Designing a nanobody against HypA

The target is the hydrogenase maturation factor HypA from the Terrabacteria group, possibly a single domain of it.

Target sequence: MHELSIAKSLIELACGEAEKVDRAVEAVHIKVGAMSGVVPETLVYAYEFVSQGTILEGSRLIIEDVPVTIFCQPCGKLQELSGIQSFACPECGAVSSDLRAGRELEITALEVACAAGDRG

Starting nanobody, numbered sequentially along the chain: QVQLQESGGGLVQAGGSLRLSCAASGSTSSIYLMGWYRQAPGKQREFVAISDDDDTHLAGSVKGRFTISRDNAKNTVYLQMNSLEPEDTAVYYCNVFTREGTYWGQGTQVTVSA

Folding the sequences together gives this model.
């Protein structure tokens, strides 16, 4: 999955949501999981160009990076991982395949201006 | 460090075609996006086209007339410009977005005569 294709999909979805709001959109907020395969900086750069000529032109893309969270059976609890190179519990070392977070790629909010015409 | 070498610009009559090339060299393993911008006299530099490994996006003003393509083995991006119009006259700049930052070529002149 490549950032340009992702940016196009996000713009399409965000435009659909923006048409429901009678206000100019200043920013689009998304969650991007560490396991999504997305390079956040590249996605922000691509967004700038794909948004041109749409109702989102001039808006910012705000990315929340979501780390991988596993359920560790021996510890009996959720464990947040610092990377994606290993799915071993940081406390006990047990490898887990039970991923509870880290695959996100979703719009979470639209940040809007005072009036629809403020964005020009 | 990435170096960019543009070629293919020139003078063409309206309705004609040109193909621009931009070869990247140096630390090319970190290139994420390659693209083209242009700047007409007295105007701001504007986006023309961008490409990643498999996908492309073109500015609305050139969609249907221009095509961007990329040869990843040669780290080269191309801009095929068809049905050229006098308003396409500009200096065309190659651009790459990398892990280390953004790099620009020196530009190549495209002149479209009526």
């Amino acid at each position: 999955m490549h950032e340009l294709s992702i940016a196009k999909s996000l713009i399409e979805l965000a435009c659909g949501e923006a048409e429901k709001v009678d206000r100019a959109v200043e920013a689009v907020h998304i969650k991007v999981g560490a396991m999504s395969g997305v390079v956040p900086e590249t996605l922000v750069y691509a967004y700038e160009f794909v948004s041109q000529g749409t109702i989102l032109e001039g808006s910012r893309l705000i990315i929340e990076d979501v780390p991988v969270t596993i359920f560790c059976q021996p510890c009996g609890k959720l464990q947040e991982l610092s990377g994606i190179q290993s799915f071993a519990c940081p406390e006990c070392g047990a490898v887990s395949s039970d991923l509870r977070a880290g695959r996100e790629l979703e719009i979470t909010a639209l940040e809007v201006a005072c009036a629809a015409g403020d964005r020009g | 460090q990435v170096q960019l070498q543009e070629s293919g610009g020139g003078l063409v009559q309206a309705g004609g075609s040109l193909r621009l090339s931009c070869a990247a060299s140096g630390s090319t393993s970190s290139i994420y996006l390659m693209g083209w911008y242009r700047q007409a006299p007295g105007k701001q530099r504007e986006f023309v086209a961008i490409s990643d490994d498999d996908d492309t996006h073109l500015a609305g003003s050139v969609k249907g007339r221009f095509t961007i393509s990329r040869d990843n083995a040669k780290n080269t991006v191309y801009l095929q410009m068809n049905s050229l119009e006098p308003e396409d006259t500009a200096v065309y700049y190659c651009n790459v977005f990398t892990r280390e930052g953004t790099y620009w070529g020196q530009g190549t002149q495209v002149t479209v005569s009526a």

All structures and binding outcomes here are computed predictions, not measurements.

Round 1 makes D54H+F97L in the nanobody, and the result is a poorer predicted binder than the starting design. D54 in CDR2 ordinarily hydrogen-bonds to target H2, while F97 in CDR3 rests against target E41, T42 and Y45. The variant has no reliable pose, so we cannot tell which substitution costs more. The start remains the working design.

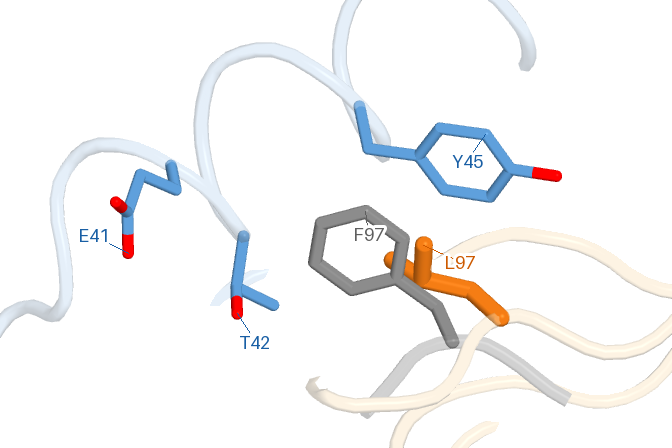
F97L beside target E41, T42 and Y45, with the old side chain gray, the new one orange and the target blue. The close-ups each come from a single predicted structure, whose polar contacts are dashed; some don't hold up in repeat predictions, and the text doesn't count them.

Round 2, S51D+D52L+D54W, is strongly disfavored by the calculation. In CDR2, S51 only grazes target L4, but D52 lies against it and hydrogen-bonds to its backbone. A leucine side chain cannot make that bond, which may matter, although the new contacts are uncertain.

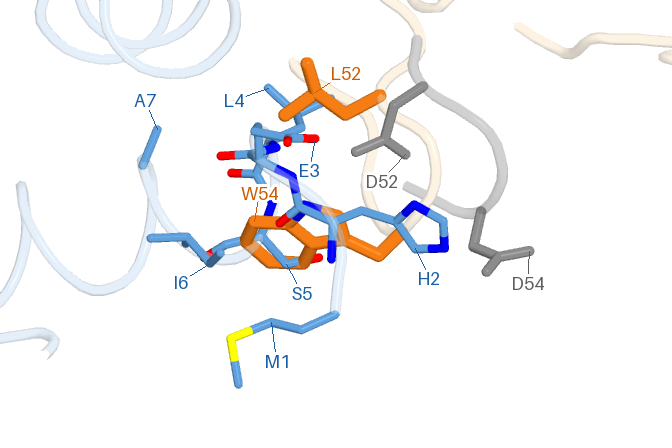
D52L and D54W near target residues M1 to A7, with the variant overlaid on the earlier pose.

In round 3, D52S+N95Y+F97E gives a much poorer predicted binder, with no dependable placement. It disturbs both D52's hold on target L4 and the hydrogen bond from N95 in CDR3 to target Y45. Glutamate at 97 also puts a negative charge where a ring touched target E41, so repulsion is plausible.

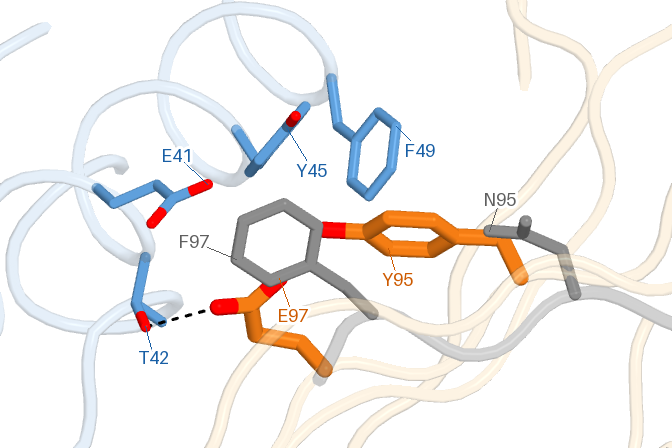
F97E and N95Y with target E41, T42, Y45 and F49.

Round 4 brings L33Y+D53K+D55N, which is favored and becomes the working design. In CDR1, leucine 33 touched target T42 and Y45. Tyrosine keeps these contacts, reaches target E3 and L4, and hydrogen-bonds to the T42 backbone. Position 53 makes no lasting contact before or after. N55 stays against target L4 but gives up the aspartate's hydrogen bond to S5 and salt bridge with K8. The wider reach of the ring is the likeliest source of the gain, though it is not tested alone.

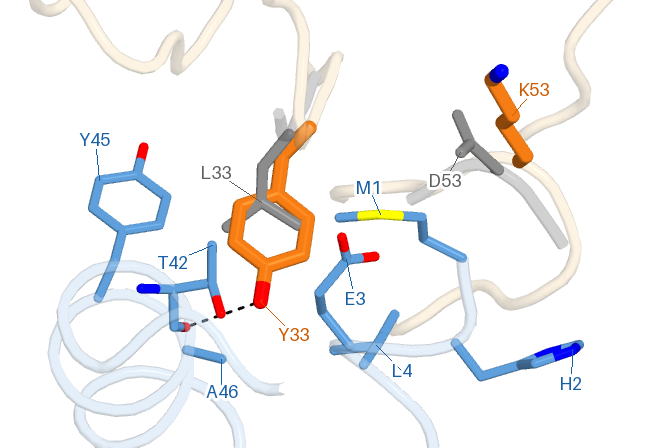
L33Y and D53K with target M1 to L4, T42, Y45 and A46.

With N55D+T56W, round 5 yields a better predicted binder, and both substitutions are carried forward. Aspartate 55 recovers its bonds to target S5 and K8, as suits a carboxylate beside a hydroxyl and a positive amine. Position 56 bonds to K8 through its own backbone with either side chain, so the contacts suggest a benefit from D55 but reveal no particular role for tryptophan.

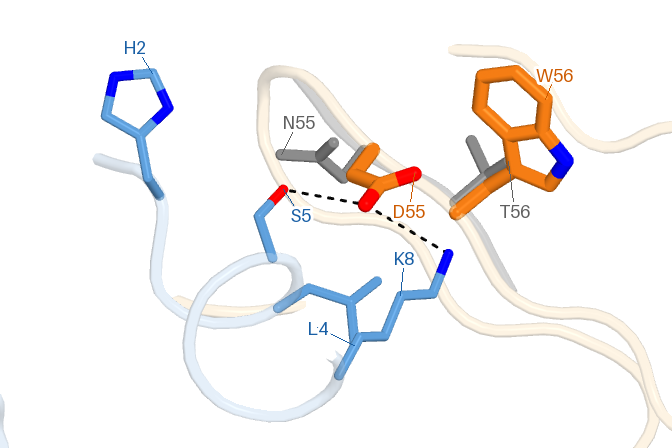
N55D and T56W beside target H2, L4, S5 and K8.

The calculation disfavors round 6, Y32K+W56M+F97Y. In CDR1, lysine 32 keeps target T42 but loses the tyrosine's contact with V39. Y97 keeps target T42 and Y45 but loses E41, and M56 preserves the backbone bond to K8. Elsewhere, binder H57 comes away from target F49. Thinner packing may outweigh the relief of a close approach between like charges, binder D52 and target E3.

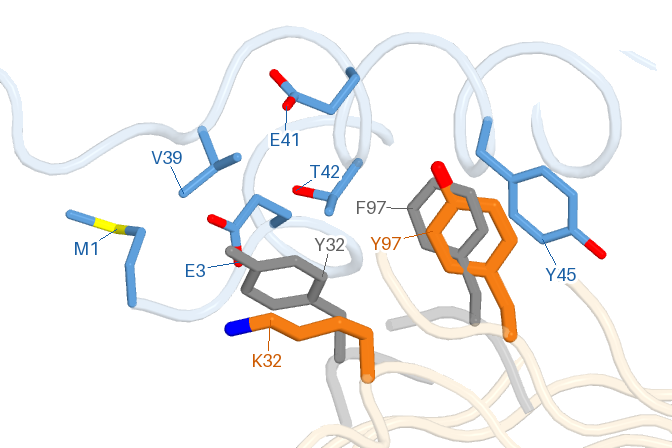
F97Y and Y32K with target M1, E3, V39, E41, T42 and Y45.

Round 7 tries Y32V+S51R+D55K and is a far poorer predicted binder. No trustworthy pose emerges, but lysine 55 would set a positive charge beside target K8, where aspartate formed a salt bridge. Crowding by arginine 51 or loss of the ring at 32 could also contribute.

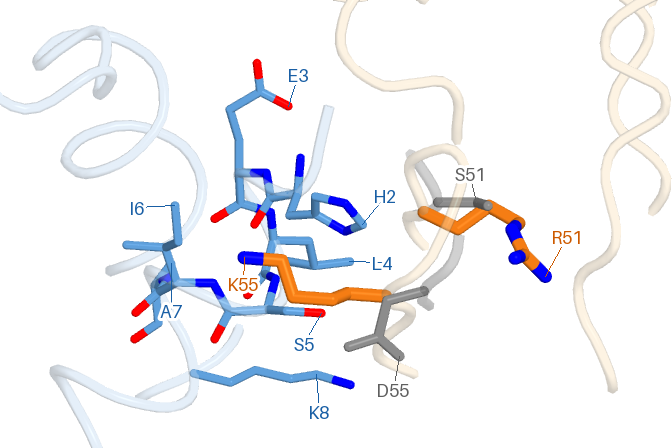
D55K and S51R near target H2 to K8, with the variant overlaid on the earlier pose.

Y33E+D55Q+H57F, in round 8, is heavily disfavored and cannot be placed with confidence. Glutamate 33 would bring a charge among target L4, T42 and Y45, close to the acidic E3. Glutamine 55 cannot form the salt bridge, and phenylalanine 57 in CDR2 lacks histidine's means of bonding to the backbone of target F49. Their separate costs are unknown.

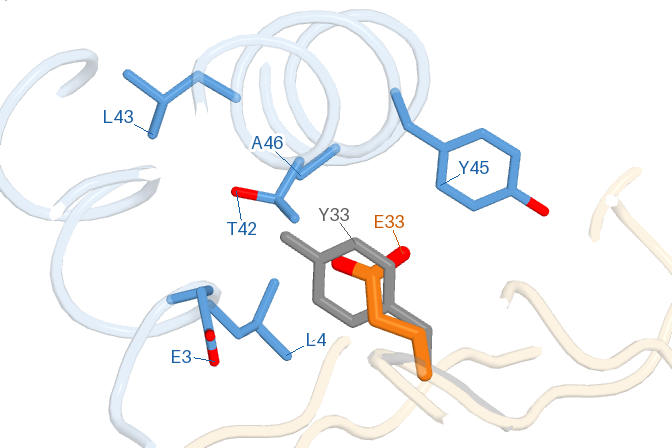
Y33E among target E3, L4, T42, L43, Y45 and A46, with the variant overlaid on the earlier pose.

Round 9 pairs Y33R+D52T, again producing a much poorer predicted binder without a settled pose. In the working design, D52 hydrogen-bonds to the backbone of target E3 and L4, and threonine may not reproduce that fit. Arginine 33 might in principle pair with E3, but a largely nonpolar patch seems a poor home for either charge.

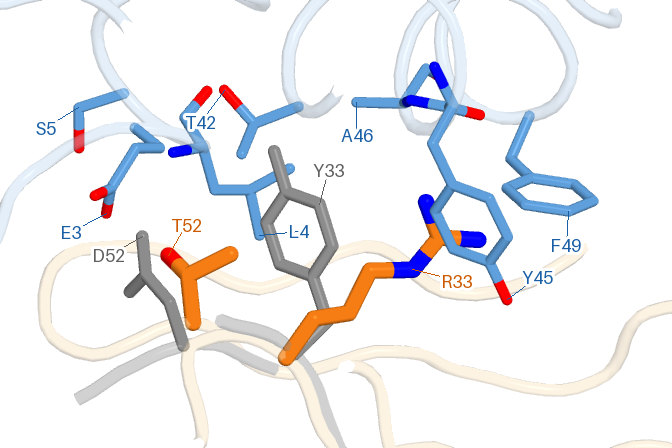
Y33R and D52T near target E3, L4, S5, T42, Y45, A46 and F49, with the variant overlaid on the earlier pose.

For round 10, Y32F+D54Y+N95S, the calculation is strongly unfavorable. F32 keeps target T42 but loses V39. Y54 lies against target M1 and H2 without the aspartate's hydrogen bond, and the short S95 no longer holds target Y45. Binder Y37, in the framework, loses Y45 and F49, and binder I50 loses Y45. Although binder Y33 and F97 now reach F49, this apparently does not repay the loosening around Y45.

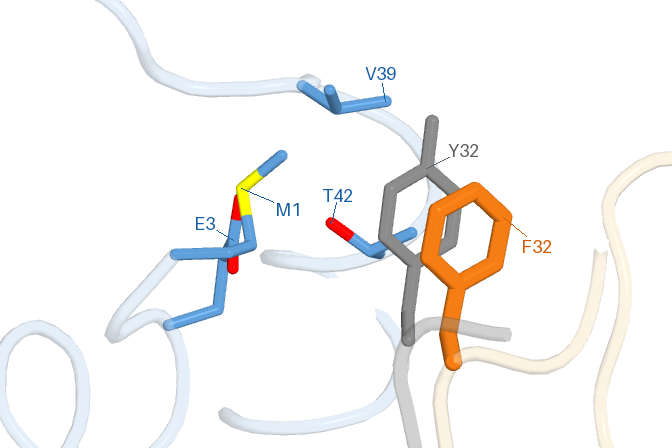
Y32F with target M1, E3, V39 and T42.

Round 11 introduces H57I+N95M+F97M, a far poorer predicted binder. Isoleucine 57 keeps target F49 and V50 and adds L4, but loses the bond to the F49 backbone. M95 touches target Y45 without a hydrogen bond, and M97 retains only Y45. Flexible or branched side chains may fit these surfaces less well than rings, but the contacts do not single out a cause.

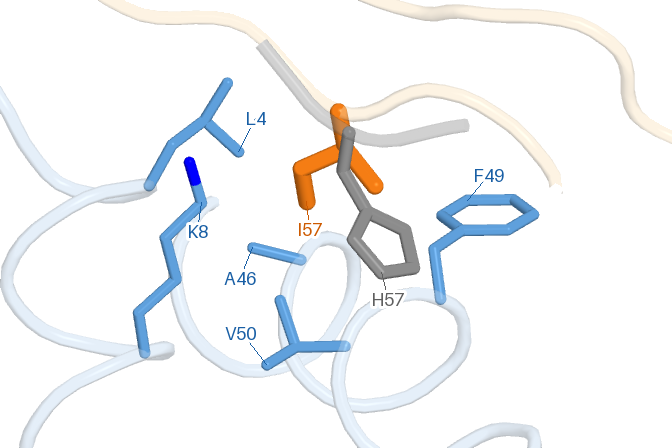
H57I beside target L4, K8, A46, F49 and V50.

In round 12, Y32M+D55W+W56R is strongly disfavored, and its pose is unresolved. Tryptophan 55 removes the charge that paired with target K8, while arginine 56 adds a positive one nearby. Both could be unwelcome there, and methionine 32 also removes the ring that met target V39 and T42.

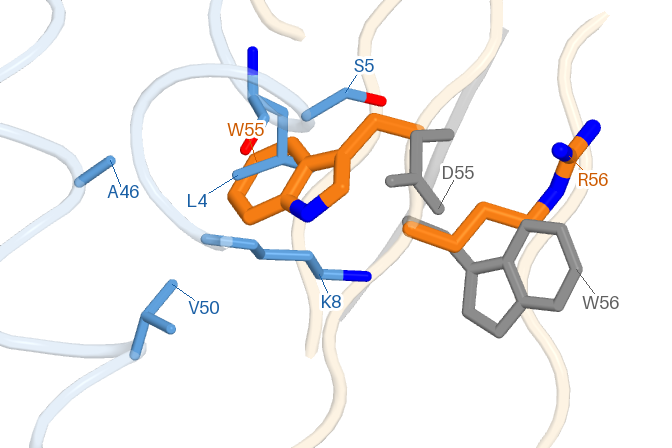
D55W and W56R near target L4, S5, K8, A46 and V50, with the variant overlaid on the earlier pose.

Round 13 makes Y32V+D55H and gives a poorer predicted binder. V32 touches target T42 but no longer V39. H55 rests against target H2, L4 and S5, and binder H57 now meets K8, yet the hydrogen bond to S5 and the salt bridge are gone. Added packing seems not to make up for these losses.

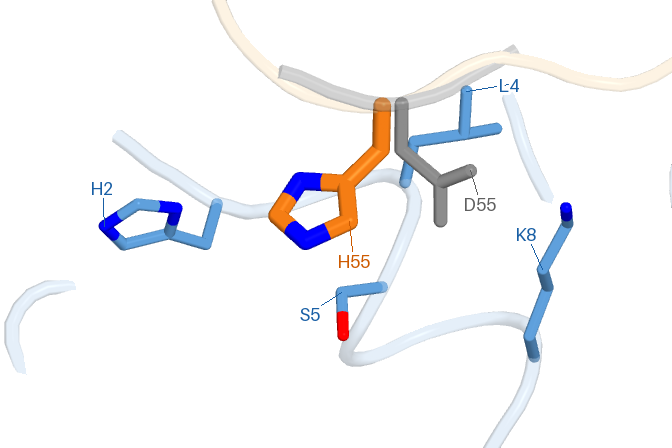
D55H with target H2, L4, S5 and K8.

The round 14 variant, Y33R+D54N+D55F, is heavily disfavored. It replaces the ring that spanned target L4 and Y45 with a charge, and neutralizes the aspartates facing target H2 and K8. Without a credible pose, we can only note that arginine 33 again accompanies a large predicted loss.

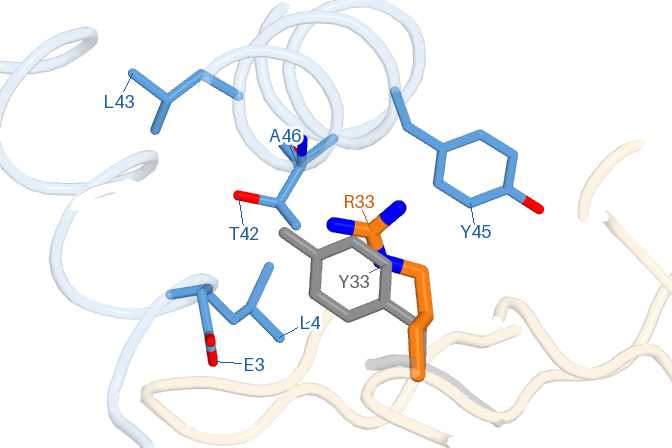
Y33R among target E3, L4, T42, L43, Y45 and A46, with the variant overlaid on the earlier pose.

Round 15 combines Y33F+H57F+F97Y, which is a better predicted binder and becomes the working design. F33 drops the bond to the target T42 backbone, keeps the tyrosine's packing and adds A46. F57 covers target F49 and V50 without histidine's hydrogen bond, and Y97 touches only Y45. Binder Y37 and N95 lose their bonds to Y45, and D55 leaves target L4. Better nonpolar fit may explain the gain, but the contacts alone do not. H57F and F97Y each appeared earlier in a disfavored variant, a reminder that a group's outcome is no verdict on each member.

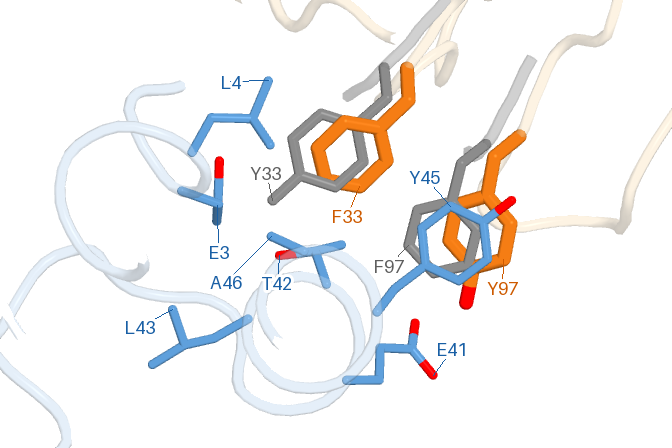
Y33F and F97Y with target E3, L4, E41, T42, L43, Y45 and A46.

With S51Y+W56P+N95S, round 16 is a much poorer predicted binder, lacking a reliable pose. S51 and N95 only brush target L4 and Y45, respectively. Tyrosine may be too bulky at 51, and proline 56 may distort the backbone that bonds to target K8. The substitutions are discarded.

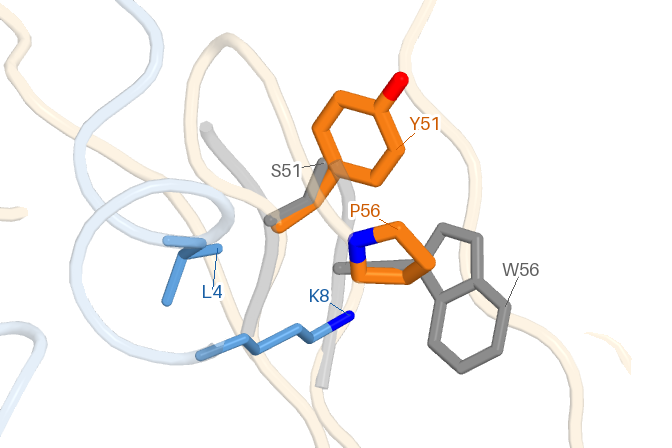
W56P and S51Y near target L4 and K8, with the variant overlaid on the earlier pose.

The best design overall is that of round 15, which differs from the start by L33F+D53K+T56W+H57F+F97Y. It is a far better predicted binder than the start, and its modelled interface is moderately confident.

Final sequence: QVQLQESGGGLVQAGGSLRLSCAASGSTSSIYFMGWYRQAPGKQREFVAISDKDDWFLAGSVKGRFTISRDNAKNTVYLQMNSLEPEDTAVYYCNVYTREGTYWGQGTQVTVSA

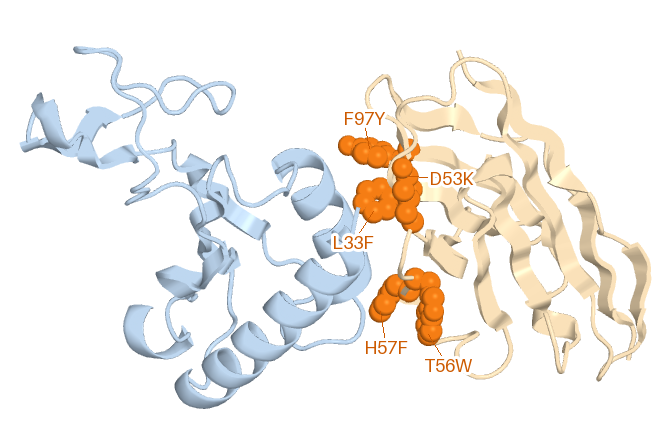
The final complex, with the target pale blue, the binder pale orange and the side chains changed from the start as orange spheres.

The predictions favor a binder that covers the target's helical surface at L4, T42, Y45, A46, F49 and V50 with nonpolar and aromatic side chains. An uncharged ring at binder position 33 is central, supported by framework F47 on F49, I50 on L4, Y45 and F49, F57 on F49 and V50, and rings at 32 and 97 on T42 and Y45, respectively. Near the target's N-terminus they favor CDR2 aspartates: D52 for the E3 and L4 backbone, D54 for H2, and D55 for S5 and K8, which also bonds to the backbone of binder residue 56.

The calculations argue against charge at 33, positive or bulky residues at 55, proline at 56, and replacing Y32, S51, D52, D54 or N95 with the alternatives tried. Since every substitution came with others, these preferences are inferences from combinations.